User: What is the target, and where does the binder sit?

Reply: It is a LytTr DNA-binding domain-containing protein from Anaerosporobacter, possibly just one domain of it. The site consists mostly of strands, with adjoining loops, and mixes aromatic and acidic side chains. The binder is a 70-residue helical miniprotein.

User: Here is the target: MLVHTEKIESGEDEVIIRYKVMTKQVKDIIEYMSVQVPPILGSIDKEQYILLQNDIYYFESVDNTVFAYTKKNSYETKHTLNELESVVSDRRFFRCNKSVIVNINKIQSLRSNVGNKIDATLDNQEHIIISRRYAKDFRRCLNGEN

And the starting binder: QRYREANQKLYNVYREFRRVYYSNPGIDKDELLEEFKNKVNEVLKRLLDDKEDYEDFRDRWQSKFKEFLE

The predicted pose of the binder on its target:
Amino acid sequence: MLVHTEKIESGEDEVIIRYKVMTKQVKDIIEYMSVQVPPILGSIDKEQYILLQNDIYYFESVDNTVFAYTKKNSYETKHTLNELESVVSDRRFFRCNKSVIVNINKIQSLRSNVGNKIDATLDNQEHIIISRRYAKDFRRCLNGEN
Amino acid sequence: QRYREANQKLYNVYREFRRVYYSNPGIDKDELLEEFKNKVNEVLKRLLDDKEDYEDFRDRWQSKFKEFLE
Repeated sequence: MLVHTEKIESGEDEVIIRYKVMTKQVKDIIEYMSVQVPPILGSIDKEQYILLQNDIYYFESVDNTVFAYTKKNSYETKHTLNELESVVSDRRFFRCNKSVIVNINKIQSLRSNVGNKIDATLDNQEHIIISRRYAKDFRRCLNGEN
Repeated sequence: QRYREANQKLYNVYREFRRVYYSNPGIDKDELLEEFKNKVNEVLKRLLDDKEDYEDFRDRWQSKFKEFLE
């Protein structure tokens, strides 16, 4: 197995796994990488699921329970929204109001709404409101600023 | 455990009703809220024992959608 490394000056660190056959060795390497970027565990009823961050549209807190929504289902998570902000990619996820963290890559369009809010339409046609308190930071996030 | 399944189901109902609201400008909010309340009651009757006291749980969910409409 060959190992290649490249130092980058900007952007996110990445690992590229090229393989001819999905061997146990390759699976073990992939599994090790997943521990370095922790999965989001979600549950439906008594069953637990491993949720890939890229599949999640948003997290929403309702009555002290945080749900993760994907294209197929909503899943209960054990995290708070504050914990999720530390766990998820800050280049993909943004806290858009006190109850919601949205996946920016799922936003199809934005429209100004009453009260200096932003109405974000997701690519599944759902709407998420970015509240006035968060709108300034959201615009910075879109421009790649901190 | 039973509340965990009810939470999941009610969250899906809540999201469904939000989608209806956004898809239908000018919809009667009071009528939509009443439909949501009826759906919450239907789900809880199906999932929870008749003898369980779930009034607080029901009321919290029904209030969540009322707050959304406001």

How do they meet?

Reply: The binder's first helix supplies most contacts, and its third helix adds others. All structures and changes in binding here come from computation, not measurement. Substitutions are always in the binder, and the partners named for them belong to the target. Each variant is compared with the baseline, the best design so far.

User: What does Tyr14Gly do? Tyr14 only grazes the target's Glu60 and Val62.

Reply: It is predicted to diminish binding sharply, and no reliable complex emerges. Such light contacts don't explain that, but flexible glycine may destabilize the helix.

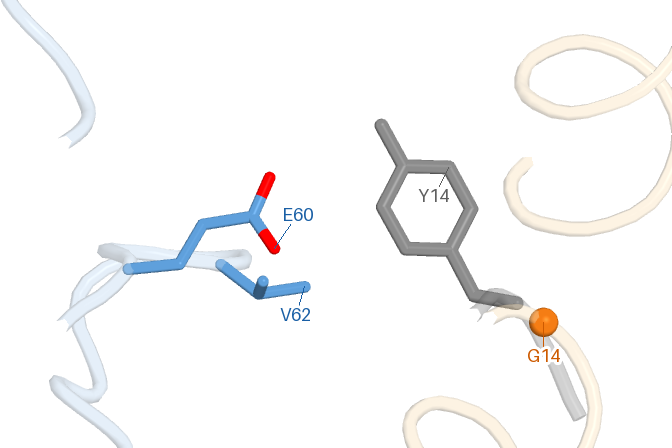
Tyr14Gly beside target Glu60 and Val62, with the old side chain gray, the new orange and target residues blue. These views use one predicted model apiece and draw its polar contacts as dashes; a bond that most other predictions lack is treated as absent in the text.

User: And Arg15Tyr/Arg60Asn? Arg15 hydrogen-bonds to Tyr58 and Tyr69, leans on Tyr69 and forms a salt bridge with Glu126. Arg60 lies against Asp63, pairing with its charge.

Reply: This variant ranks far lower, and its placement is uncertain. Losing positive charges that face acidic partners probably hurts, though neither substitution can be singled out.

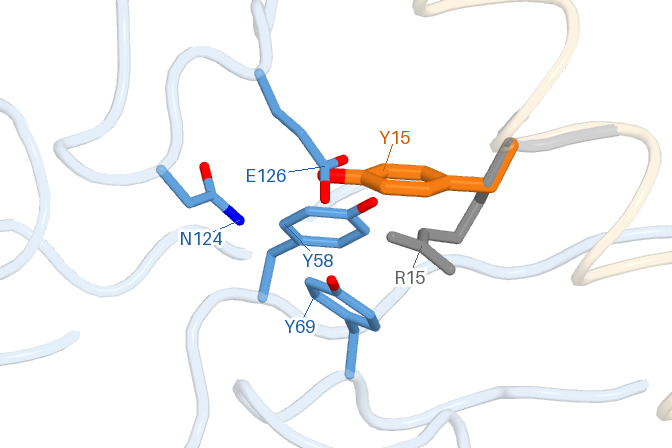
Arg15Tyr, overlaid on the earlier design's pose, with target Tyr58, Tyr69 and Glu126.

User: What about Trp61Ser, where the third helix rests on the target's Val62?

Reply: It is expected to be a weaker binder, with no dependable pose. Small, polar serine presumably cannot replace the ring's hydrophobic cover.

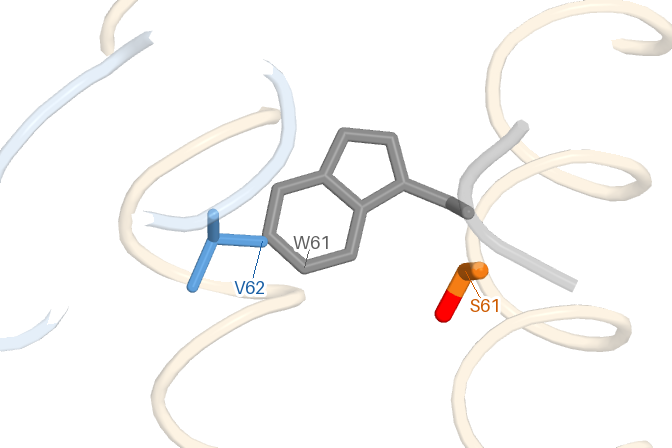
Trp61Ser beside target Val62.

User: Arg4 hydrogen-bonds to Ser43, and Arg60 pairs with Asp63. How does Arg4Lys/Arg60Tyr fare?

Reply: It ranks lower, and the model cannot place it confidently. Lysine keeps its charge while tyrosine cannot form the salt bridge, but either substitution could be responsible.

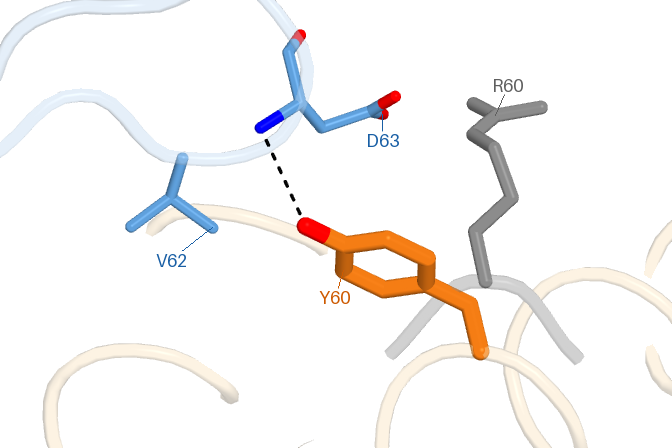
Arg60Tyr near target Val62 and Asp63.

User: What if Arg15Met alone alters the residue touching Tyr58, Tyr69 and Glu126?

Reply: Predicted binding diminishes greatly, with no trustworthy pose. Methionine is long but lacks arginine's charged, hydrogen-bonding tip, which this spot seems to need.

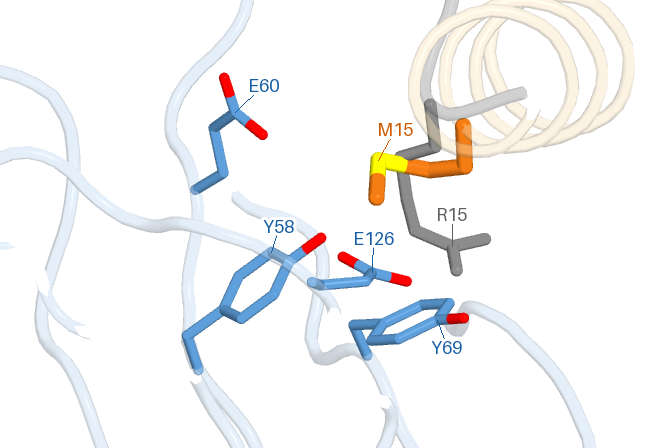
Arg15Met among target Tyr58, Glu60, Tyr69 and Glu126.

User: And Arg4Met, at the residue that hydrogen-bonds to Ser43?

Reply: That is predicted to boost binding, and it becomes the baseline. Met4 lies along the target's Asp45 and Glu76. Its flexible chain may fit there well enough to outweigh the lost hydrogen bond.

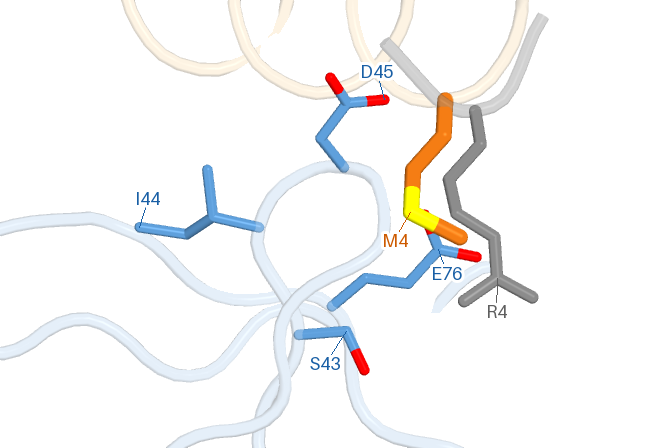
Arg4Met with target Ser43, Asp45 and Glu76.

User: With Met4 against Asp45 and Glu76, what does Met4Val do?

Reply: It ranks lower, so methionine stays. Val4 reaches only Asp45, and the binder's Gln8 loses a hydrogen bond to the backbone of target Ser74. Valine's branched shape, which suits helices poorly, may contribute.

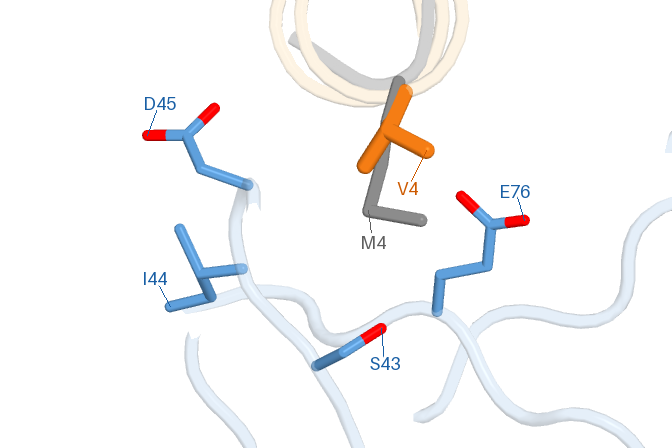
Met4Val near target Asp45 and Glu76.

User: How about Met4Glu/Tyr22Phe? Met4 has those same partners, and Tyr22 sits against His127.

Reply: This is expected to be a stronger binder, and both substitutions carry forward. Glu4 hydrogen-bonds to the backbone of Lys46, despite lying near the like-charged Glu76. Phe22 touches Ile129 as well as His127. Elsewhere, the binder's Tyr14 settles against target Glu60 with a hydrogen bond, and binder Lys64 gains a salt bridge to that glutamate. Better nonpolar packing at position 22 is plausible, but the credit can't be divided.

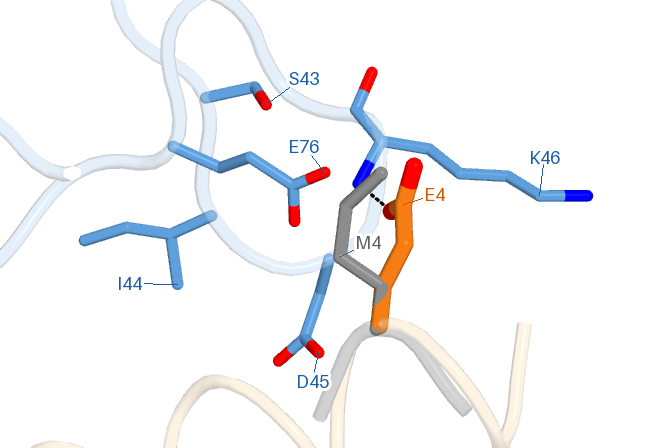
Met4Glu with target Asp45, Lys46 and Glu76.

User: Gln8 touches Ser74 and hydrogen-bonds to its backbone. What happens with Gln8Leu?

Reply: It ranks higher and becomes the baseline. Leu8 nestles among Ile44, Phe67, Ser74, Tyr75 and Glu76. Burying a hydrophobic side chain there probably outweighs the polar contacts lost, which also include binder Glu4's bond to Lys46 and binder Glu67's salt bridge to target Lys98.

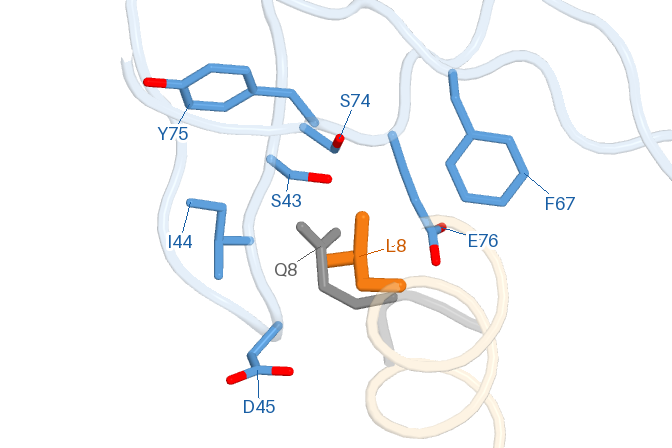
Gln8Leu amid target Ile44, Phe67, Ser74, Tyr75 and Glu76.

User: Glu4 now just brushes Asp45 and Glu76. Does Glu4Gly matter?

Reply: The ranking is essentially unchanged, so Glu4 stays. Gly4 only skims Glu76, and the binder's Leu8 loses its contact with that residue. Glutamate's side chain apparently adds little in this baseline.

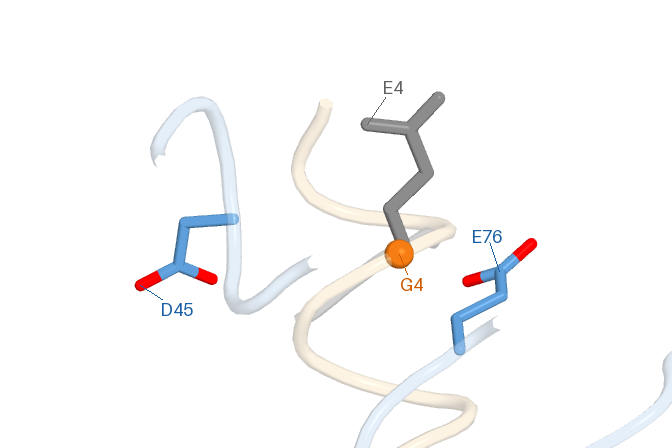
Glu4Gly near target Asp45 and Glu76.

User: And Asn7Arg? Asn7 rests on the target's Phe67.

Reply: It is predicted to boost binding and joins the baseline. Arg7 stretches across Thr65 and Phe67 and forms a salt bridge with Glu76, although the binder's Lys64 loses its bridge to Glu60. Arginine likely suits the spot by offering both a long stem for packing and a complementary charge.

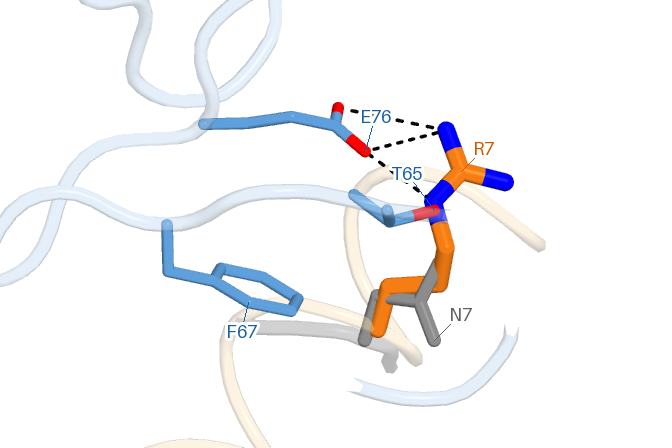
Asn7Arg with target Thr65, Phe67 and Glu76.

User: Tyr11 hydrogen-bonds to Glu60 and fits against Glu60, Val62, Phe67 and Ser74. What does Tyr11Met give?

Reply: A much weaker binder is expected. Met11 still touches Glu60, Val62 and Phe67, and reaches Tyr69, but loses Ser74 and the hydrogen bond. The binder's Arg15 also switches a hydrogen bond from Tyr69 to Ser74. A flat ring may be needed to fill this space and keep its neighbor positioned.

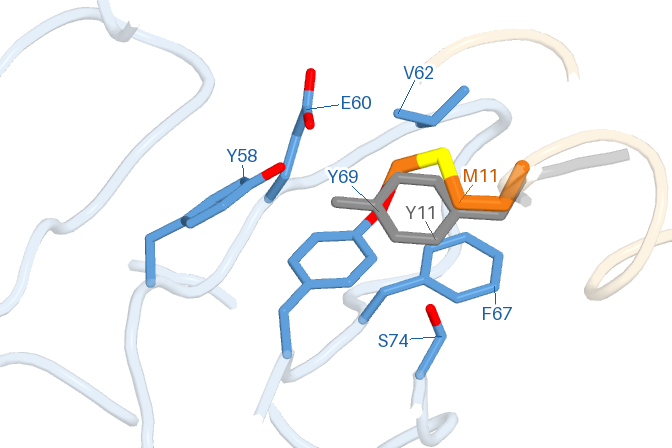
Tyr11Met among target Glu60, Val62, Phe67, Tyr69 and Ser74.

User: What about Phe22Ala, at the ring lying on His127 and Ile129?

Reply: It ranks lower. Ala22 keeps His127 but no longer reaches Ile129, suggesting that nonpolar bulk is useful here.

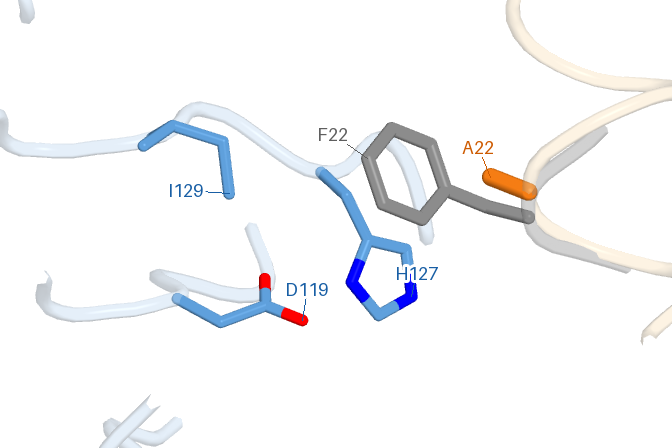
Phe22Ala beside target His127 and Ile129.

User: And Tyr11Thr, again at the ring among Glu60, Val62, Phe67 and Ser74?

Reply: It is predicted to diminish binding severely. Thr11 retains only Phe67 and adds a hydrogen bond to Tyr69. In the binder, Arg15 again trades Tyr69 for Ser74 as a hydrogen-bond partner, and Lys64 slips off target Val62. Threonine seems too small to stand in for the ring.

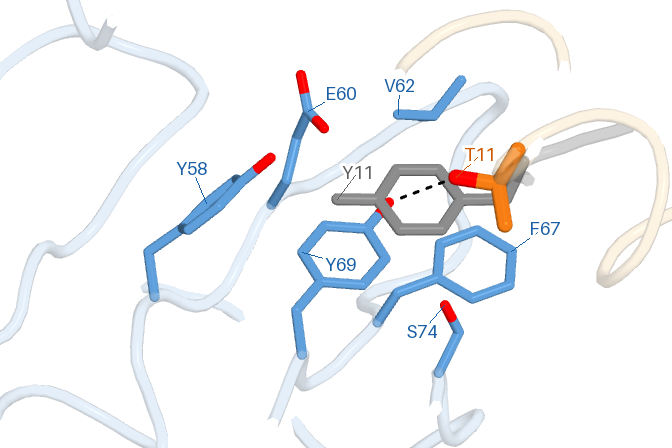
Tyr11Thr with target Glu60, Val62, Phe67, Tyr69 and Ser74.

User: How does Tyr11Phe/Arg19Gln compare? Tyr11 has those same contacts, and Arg19 lies against Glu126.

Reply: It ranks about level, and the baseline stands. Phe11 stays against Glu60, Phe67 and Ser74 without the hydrogen bond, while Gln19 only brushes Gln125 and Glu126. Unless the substitutions offset each other, the ring matters more than its hydroxyl, and Arg19 is replaceable.

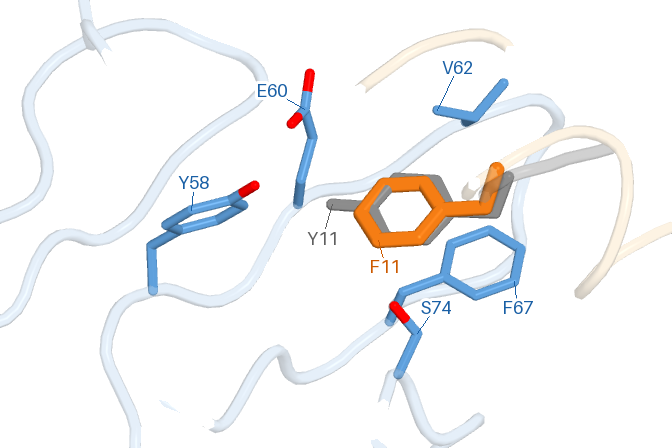
Tyr11Phe among target Glu60, Val62, Phe67 and Ser74.

User: Arg18 hydrogen-bonds to Tyr58 and forms salt bridges with Glu60 and Glu126, and Arg19 touches Glu126. What of Arg18Tyr/Arg19Lys?

Reply: This variant ranks far lower and yields no credible pose. Losing Arg18's charge is the likelier cause, since position 19 seemed to tolerate glutamine, but no variant isolates it.

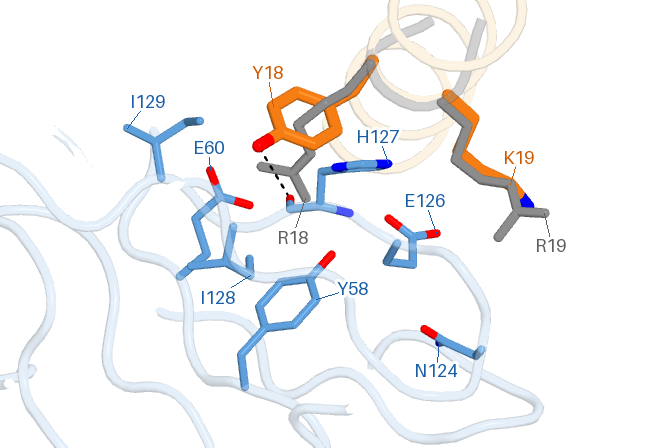
Arg18Tyr/Arg19Lys near target Tyr58, Glu60 and Glu126.

User: And Arg15Ala, where arginine engages Tyr58, Tyr69 and Glu126?

Reply: It is expected to be a far weaker binder. Ala15 makes no lasting target contact, and the binder's Phe22 loses Ile129. Together with the methionine result, this suggests that arginine's polar network anchors the helix.

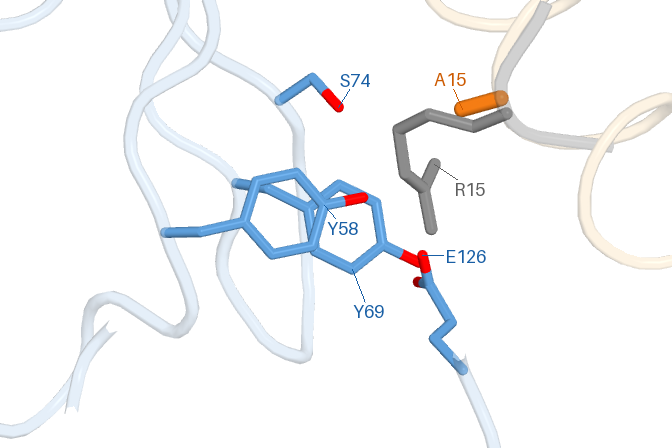
Arg15Ala with target Tyr58, Tyr69, Ser74 and Glu126.

User: Asn12 hydrogen-bonds to the target's Ser74. What does Asn12Asp do?

Reply: Predicted binding holds steady, so Asn12 stays. Asp12 keeps the hydrogen bond, probably because it is similar in size and also accepts such bonds.

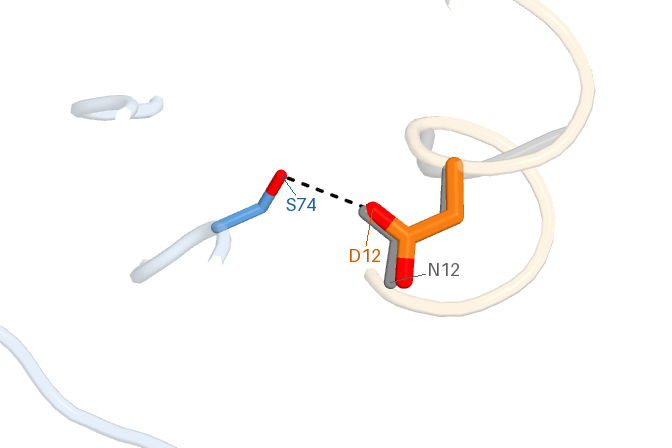
Asn12Asp beside target Ser74.

User: Which design is best overall?

Reply: The one carrying Arg4Glu/Asn7Arg/Gln8Leu/Tyr22Phe. It ranks far higher than the start and has a confidently predicted interface.

Its sequence is: QRYEEARLKLYNVYREFRRVYFSNPGIDKDELLEEFKNKVNEVLKRLLDDKEDYEDFRDRWQSKFKEFLE

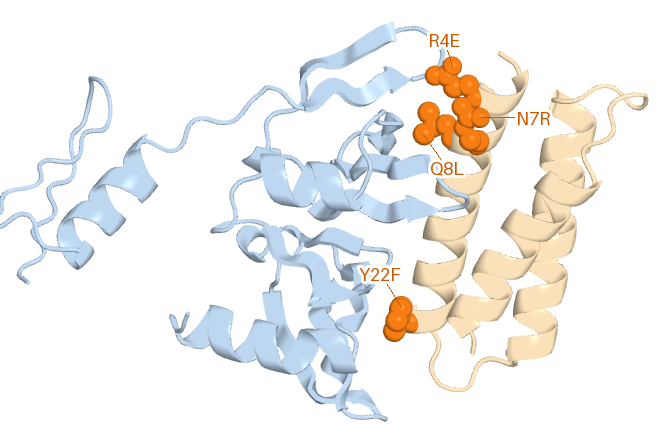
The final complex, with the target pale blue, the binder pale orange and side chains that differ from the start as orange spheres.

User: What does this target want from a binder?

Reply: The predictions favor a first helix with an aromatic ring at position 11, against the target's Glu60 and Phe67, and arginine at 15, engaging Tyr58, Tyr69 and Glu126. They also favor hydrophobic leucine at 8 by Ile44 and Phe67, arginine at 7 reaching Glu76, and a bulky nonpolar residue at 22 over His127 and Ile129. The binder's Tyr14 and Trp61 are worth keeping, as is probably Arg18. The case for Arg60 is less certain, since it only changes alongside other residues.

Binder position 12 accepts asparagine or aspartate, 19 appears flexible, and 4 is fairly permissive, although methionine outranks arginine and valine there. The predictions disfavor removing the ring at 11, putting glycine at 14, shrinking 22 or 61, and stripping the positive charges that face the target's Glu60 and Glu126, above all at 15.